A surface that mixes exposed hydrophobic side chains with lysines and strand backbone poses a chemical problem: a binder has to cover the greasy parts without leaving charges or hydrogen-bonding groups unpaired. Here that surface belongs to the Secretion system C-terminal sorting domain-containing protein of Aquipluma nitroreducens, and the binder is a nanobody.

Target: MSQKDGALVSGIITENQTFFIKKIFPNPVKDIVTVDVNTVSSGNIQVSLYNILGTEVKKFEPIYLSQGEQQFQLDLSILKQGIYILKVNMSGQVFSQVVKKS

Starting nanobody: EVQLLESGGGLVQPGGSLRLSCAASGRTSDTSLMGWFRQAPGKGREFVATIWWDDGFTYYGDSVKGRFTISRDNSKNTAYLQMNSLRAEDTAVYYCAAKRLPGPYESGVGGPFYWGQGTQVTVSS

A model of the two together, with the target as the first chain:
């Protein structure tokens, strides 16, 4: 069976694309934020939060995801109210989302 | 690029009020966040308040919650800081700040902070 993982996720050459974020909710979030993601291949995903000054304020344990549509949750309850930058990294690709912690 | 001009500072007695204004000009469409920081003599800059430009979400530093209110007027590209129940420890230079936060596929933490020149607030009897 022959399968080009990069070709499955784009009409443009994006073989280094490893995941697509579908939505991150709720936003604003009180305690728990949910991330809907579609992964090209199974693997570990790294998630961190930065404050608006660019300082990493939370680094989550690596999250293993299967291929395809996946959902995971992040516990933000320990963070003070504010605006943060959520960064999701898999295999060197980065997605960013502004998260408002209420 | 983005230029910020503060006004409204001055001398006020404890318990008094002041309203600061920050007019933004230049490439204001590139800013998603505006806010205020302050710096007392011999101290670093302290976060005061921010407002998310699109939907008006606000966040305040612990030392000013309940006393200060940030707001905006999108038509004038202006942010305001209403400061009530002022105390001696609120004495500082207040700096308006603006920043573009990163988009979905941007790897950094967004654009640089832009800063105004500052406006002095002095709370003294």
């Amino acid at each position: 069976m022959s399968q080009k993982d990069g070709a499955l996720v784009s009409g443009i050459i994006t073989e280094n694309q490893t995941f697509f974020i579908k939505k991150i909710f709720p936003n604003p979030v009180k305690d728990i934020v949910t991330v809907d993601v579609n992964t090209v291949s199974s693997g570990n995903i790294q998630v961190s939060l930065y404050n608006i000054l660019g300082t990493e304020v939370k680094k989550f344990e690596p999250i293993y995801l299967s291929q395809g549509e996946q959902q995971f949750q992040l516990d933000l309850s320990i963070l003070k109210q504010g605006i943060y930058i959520l960064k999701v990294n898999m295999s060197g690709q980065v997605f960013s989302q502004v998260v408002k912690k209420s | 690029e983005v230029q910020l001009l503060e006004s409204g500072g001055g001398l006020v007695q404890p318990g008094g009020s002041l309203r600061l204004s920050c007019a933004a000009s230049g490439r204001t469409s590139d800013t998603s966040l505006m806010g205020w920081f302050r710096q007392a003599p011999g101290k670093g800059r302290e976060f005061v308040a921010t407002i998310w430009w699109d939907d008006g979400f606000t966040y305040y530093g612990d030392s000013v919650k309940g006393r200060f209110t940030i707001s905006r007027d999108n038509s004038k590209n202006t942010a305001y800081l209403q400061m009530n129940s002022l105390r001696a420890e609120d004495t500082a230079v207040y700096y308006c700040a603006a920043k573009r936060l990163p988009g979905p596929y941007e790897s950094g933490v967004g654009g640089p902070f832009y800063w105004g020149q500052g406006t002095q607030v002095t709370v003294s009897s």

All structures and outcomes are computed, and none has been measured. Numbering runs sequentially along each chain and follows no antibody scheme. Each design is made from the incumbent, the best design so far.

## Design 1: P102V, P104F

In CDR3, P102 rests on target I85 and S96, while P104 touches target F95 and pairs backbones with S96. P102V with P104F is predicted to reduce affinity sharply relative to the start. No reliable pose emerges. The prolines may shape the loop, but neither swap can be blamed alone.

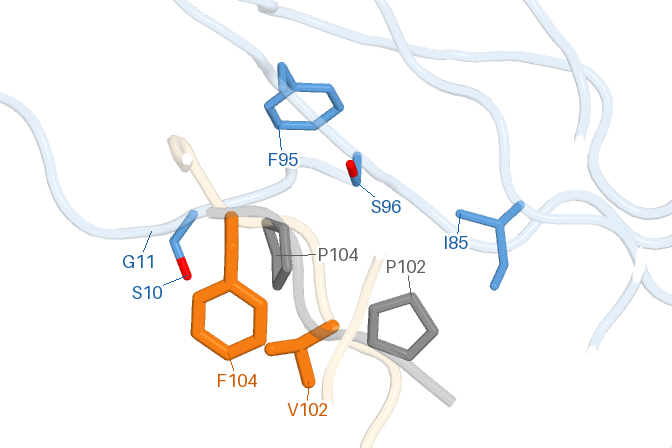
P102V and P104F near target I85, F95 and S96, with old side chains gray, new ones orange and target residues blue. Dashes in these pictures mark polar contacts in a single prediction; the discussion ignores those that don't recur across predictions.

## Design 2: Y59L, P104A

Y59 in CDR2 lies against target Q81 and G82, and binder P104 against target F95. Together, Y59L and P104A leave predicted affinity about the same, so the incumbent stays. L59 adds target I83, A104 keeps proline's contacts, and binder Y105 gains a hydrogen bond to the target I21 backbone. Pairing with target S96 apparently does not require proline.

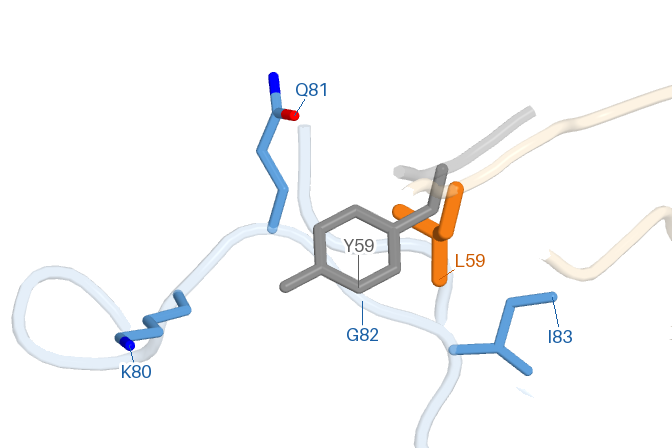
Y59L beside target K80, Q81, G82 and I83.

## Design 3: L33R, F113M

L33 in CDR1 touches target I52, and F113 in CDR3 covers target I52 and L53. With L33R and F113M in place, modelled engagement is far worse than the incumbent's. The pose is uncertain; placing a charge by this hydrophobic patch and removing a ring could both cost.

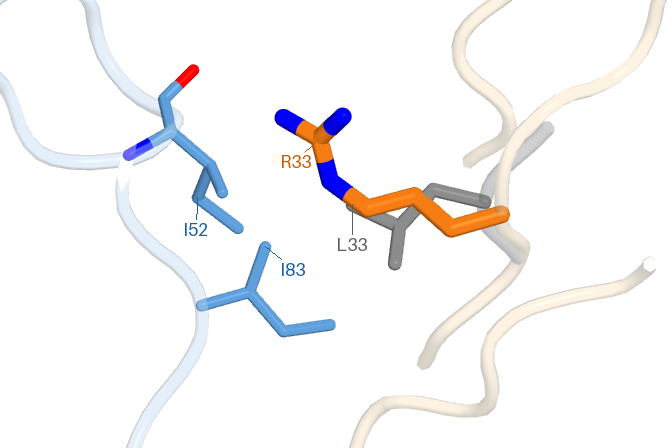
L33R laid onto the earlier pose, near target I52 and I83.

## Design 4: F113Y

F113Y adds a hydroxyl to the binder ring covering target I52 and L53. The prediction places it below the incumbent. There is no dependable pose to inspect, but the hydroxyl may lose water without finding a partner.

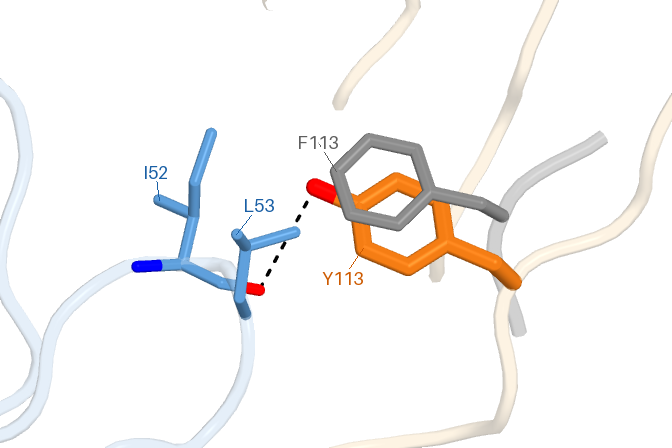
F113Y beside target I52 and L53.

## Design 5: F57L, Y59R

In CDR2, F57 contacts target P28, I83 and K100, and Y59 contacts target Q81 and G82. The F57L, Y59R variant shows a large predicted affinity loss. Its placement is unresolved. Leucine may cover less than the ring, and arginine may be unwelcome near the target's lysines.

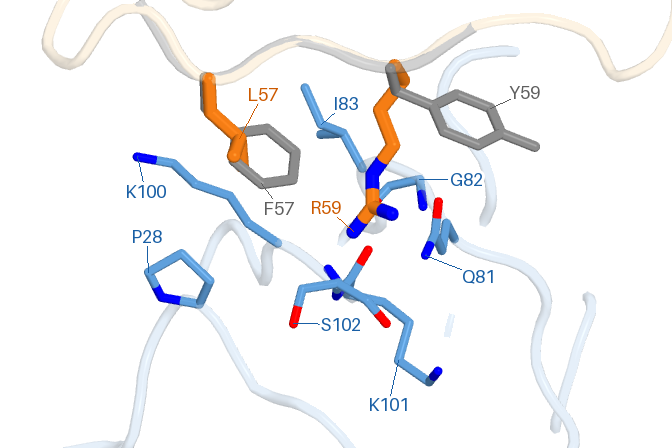
F57L and Y59R laid onto the earlier pose, near target P28, Q81, G82, I83 and K100.

## Design 6: Y105G, F113L

In CDR3, Y105 leans on target F95, and F113 on target I52 and L53. With Y105G and F113L, the nanobody is expected to bind more loosely. No trustworthy pose results. Lost aromatic surface or a more flexible loop could be responsible.

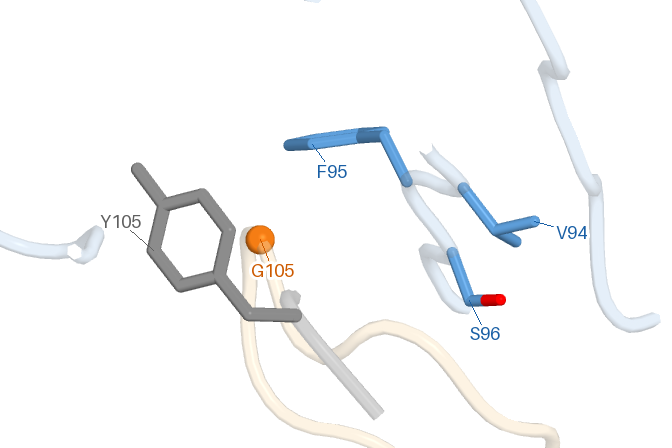
Y105G near target V94, F95 and S96.

## Design 7: W52L

W52 in CDR2 spans target I83, V98 and K100. W52L is predicted to enhance affinity and becomes the incumbent. Leucine keeps target I83 and K100 but gives up V98, while binder L33 now reaches target I83. A smaller side chain may let its neighbours settle closer.

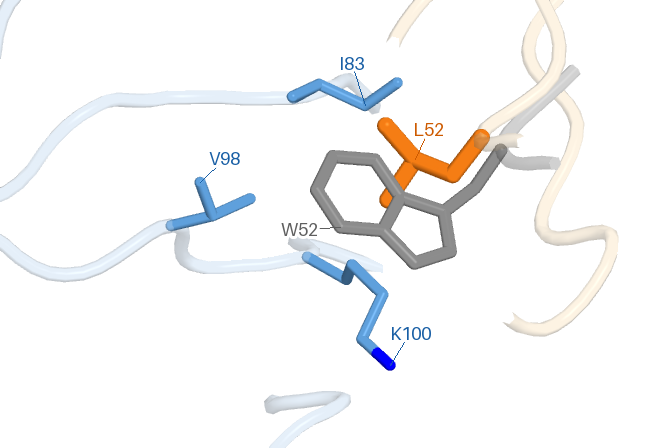
W52L beside target I83, V98 and K100.

## Design 8: P102W, S107E

In CDR3, P102 sits on target I85 and S96, while S107 only grazes target K87. Introducing P102W and S107E compromises predicted affinity. W102 merely brushes target S96, and E107 finds no lasting partner. Binder D62 loses its salt bridge to target K80, and binder E106 its backbone hydrogen bond to target K87. Tryptophan's bulk may displace the loop, though the swaps are not separated.

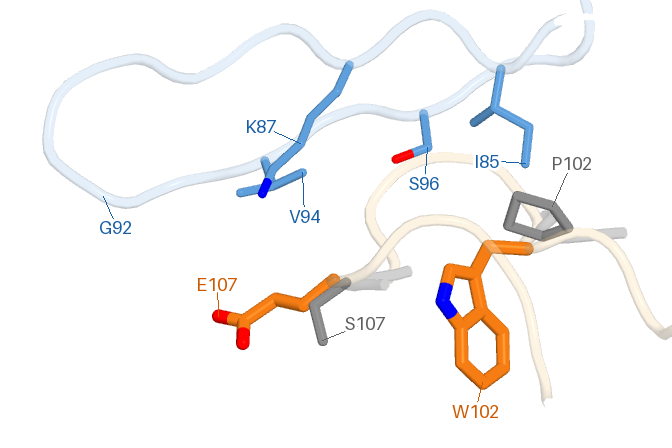
P102W and S107E near target I85, K87 and S96.

## Design 9: L33R, Y59M

Binder L33 now touches target I52 and I83; binder Y59 contacts target Q81 and G82 and hydrogen-bonds to the Q81 backbone. With L33R and Y59M, the target is predicted to be engaged far worse. No pose is convincing. Both designs carrying L33R fall sharply, which casts suspicion on the charge without isolating it.

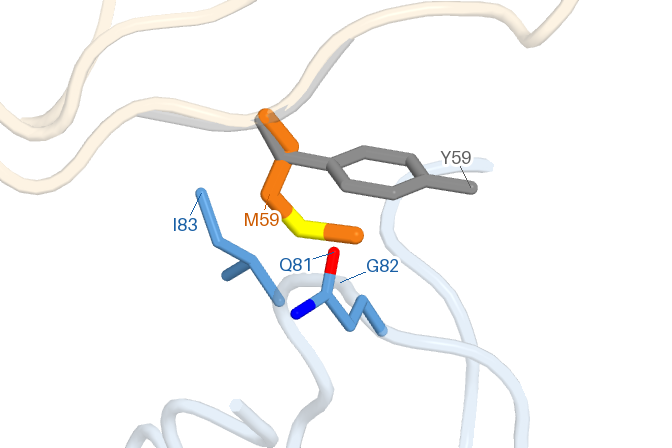
Y59M laid onto the earlier pose, near target Q81, G82 and I83.

## Design 10: Y105F

Y105F removes the hydroxyl from the CDR3 ring resting on target F95. The calculation ranks it above the incumbent, and it is carried forward with W52L. F105 only skims target V94 and F95. Binder S107 gains a backbone hydrogen bond to target K87, while binder P102 leaves target S96. Direct packing does not explain the gain; the loop may sit differently.

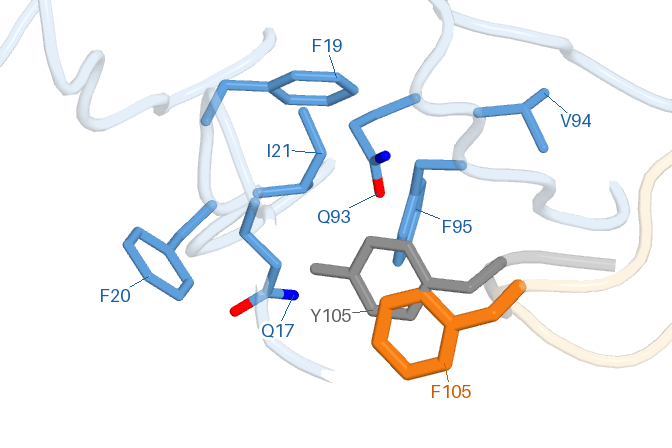
Y105F near target I21, V94 and F95.

## Design 11: S32D, P104H

S32 in CDR1 has no stable target contact, while binder P104 touches target F95 and pairs with the S96 backbone. The S32D, P104H variant yields a predicted affinity gain, and both swaps join the incumbent. H104 keeps those contacts and adds a hydrogen bond to the target S96 backbone, and binder F105 settles onto target F95. D32 remains without a steady partner. The new bond offers a plausible reason, but either swap could contribute.

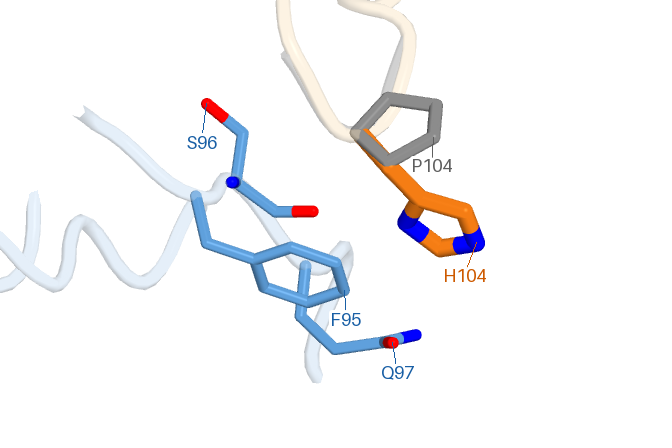
P104H beside target F95, S96 and Q97.

## Design 12: D55E, F113H

D55 in CDR2 forms a salt bridge with target K100, and binder F113 covers target I52 and L53. Carrying D55E and F113H, the nanobody is modelled to bind far more loosely. E55 keeps the bridge, but H113 scarcely reaches target I52. Binder L52, F105 and E106 lose contacts with target I83, F95 and K87, respectively. A polar ring probably covers the patch poorly, although the longer acid may also shift the binder.

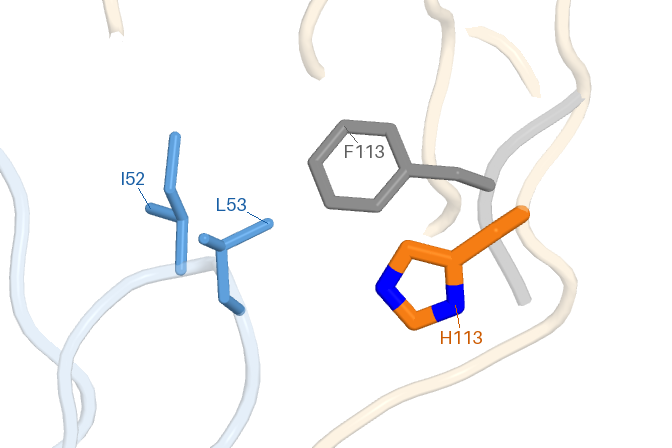
F113H beside target I52 and L53.

## Design 13: P102Q

Binder P102 now rests on target I85. Compared with the incumbent, P102Q is predicted to reduce affinity greatly. Q102 moves to target Q97 and V98, hydrogen-bonding to the V98 backbone. Binder L101 takes over target I85, and binder G103 replaces H104 opposite target S96. Framework K65 also loses its hydrogen bond to target Q81. The loop appears to slip along the strand, suggesting that proline holds its register.

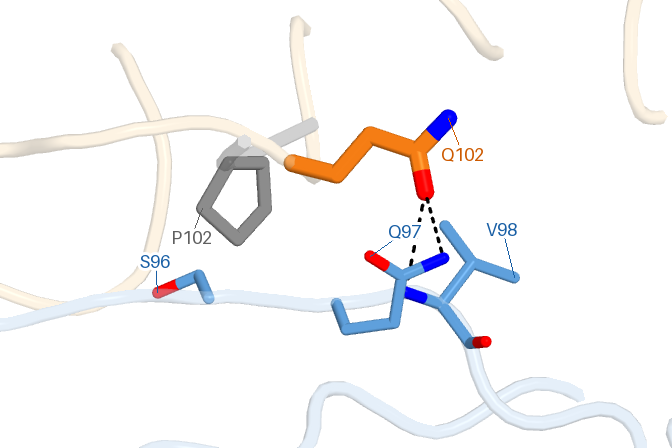
P102Q near target S96, Q97 and V98, with the old binder laid onto the new pose.

## Design 14: F113W

F113W enlarges the binder ring over target I52 and L53. Predicted affinity is roughly conserved, and the incumbent stands. W113 keeps both contacts and hydrogen-bonds to the target I52 backbone. A larger ring seems to fit, with the new bond perhaps only repaying the cost of burying its polar group.

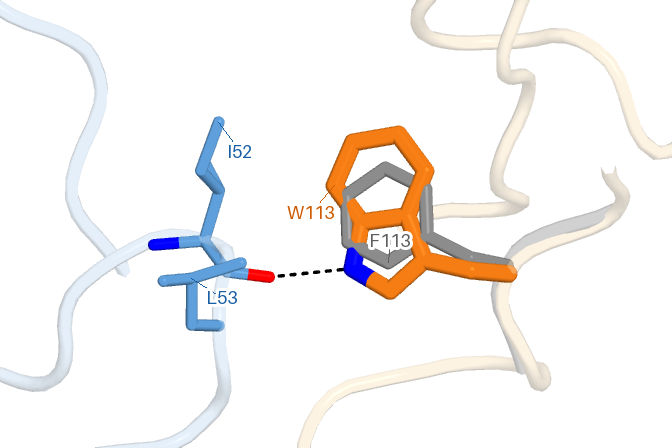
F113W beside target I52 and L53.

## Design 15: Y59M

Binder Y59 now lies on target G82 and I83. With Y59M in place, computed engagement is about as good as the incumbent's, so tyrosine stays. M59 keeps both contacts and adds target I52, while binder K65 loses its bond to target Q81. These changes may cancel. The tolerance points further toward L33R in design 9, although the background differs.

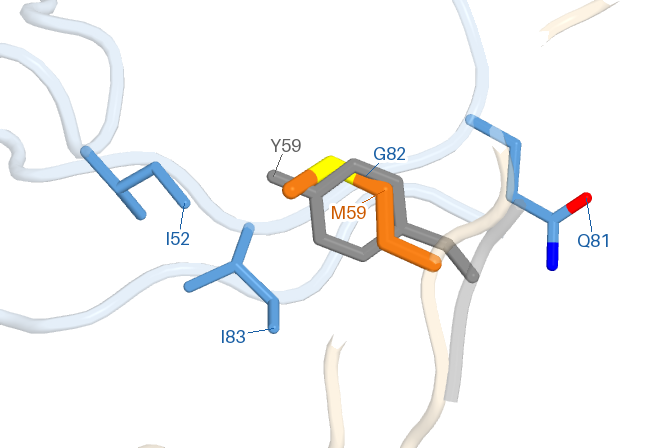
Y59M near target I52, Q81, G82 and I83.

## Design 16: H104E

Binder H104 touches target F95 and holds target S96 through backbone pairing and an additional hydrogen bond. Modelling places H104E below the incumbent. Glutamate keeps the packing and pairing but loses the extra bond, and binder F105 loses its packing on target F95. A likely reason is that a carboxylate, unlike histidine, cannot donate a hydrogen bond to a backbone carbonyl.

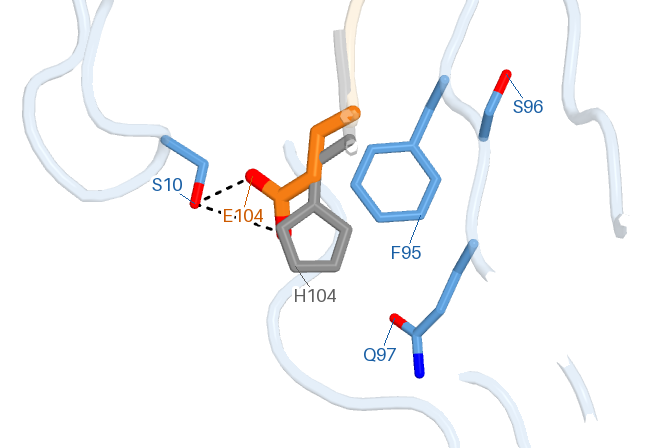
H104E beside target F95, S96 and Q97.

## Design 17: L52M

Binder L52 contacts target I83 and K100. The L52M variant comes out near parity in predicted affinity, and leucine is retained. Methionine keeps both contacts and regains target V98. Tryptophan also reaches V98, so having a slimmer hydrophobic side chain seems to matter more than that contact.

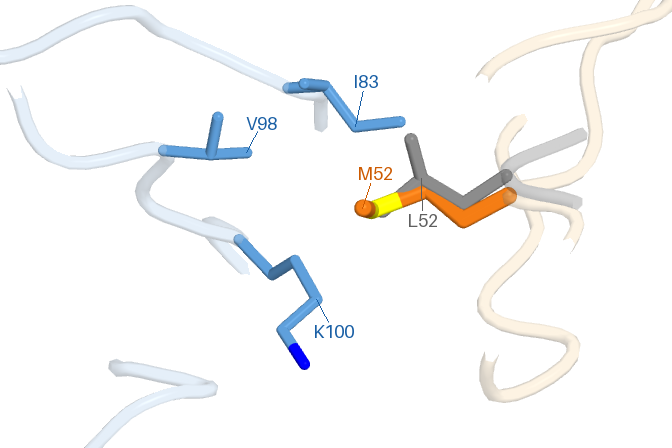
L52M beside target I83, V98 and K100.

## What the target favors

The overall best is design 11, which carries S32D, W52L, P104H and Y105F. It ranks far above the start, with a confidently predicted interface.

Final nanobody: EVQLLESGGGLVQPGGSLRLSCAASGRTSDTDLMGWFRQAPGKGREFVATILWDDGFTYYGDSVKGRFTISRDNSKNTAYLQMNSLRAEDTAVYYCAAKRLPGHFESGVGGPFYWGQGTQVTVSS

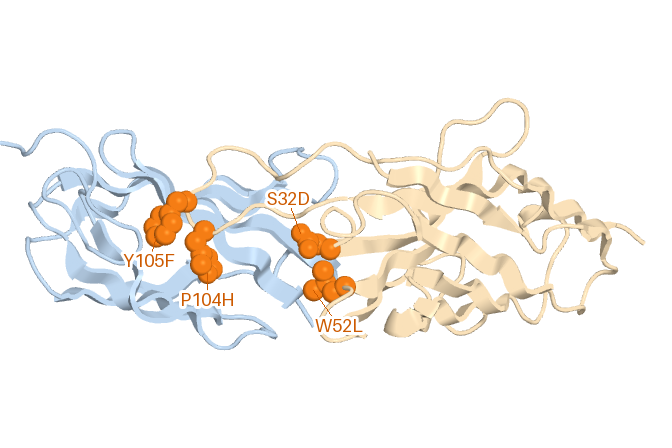
The final complex, with the target pale blue, the binder pale orange and side chains that differ from the start as orange spheres.

The predictions favor hydrophobic cover around target I52, L53 and I83. On the binder, that means leucine at 33, phenylalanine or tryptophan at 113, and leucine or methionine in preference to tryptophan at 52. Position 59 accepts tyrosine, methionine and apparently leucine. F57 is best retained, though it is never swapped alone.

Along target F95 and S96, they favor a CDR3 held in register: proline at 102, histidine over glutamate at 104, probably as a hydrogen-bond donor, and phenylalanine over tyrosine at 105. Binder L101 and V109 supply further packing, E106 and G108 make backbone hydrogen bonds to target K87, and D55 and D62 pair with target K100 and K80. None of these supporting residues is tested individually, nor is D32.

The predictions argue against tyrosine at binder position 113, glutamine at 102 and glutamate at 104. On the weaker evidence of paired swaps, they also discourage arginine at 33 or 59, valine or tryptophan at 102, glycine at 105, and histidine or a non-aromatic side chain at 113.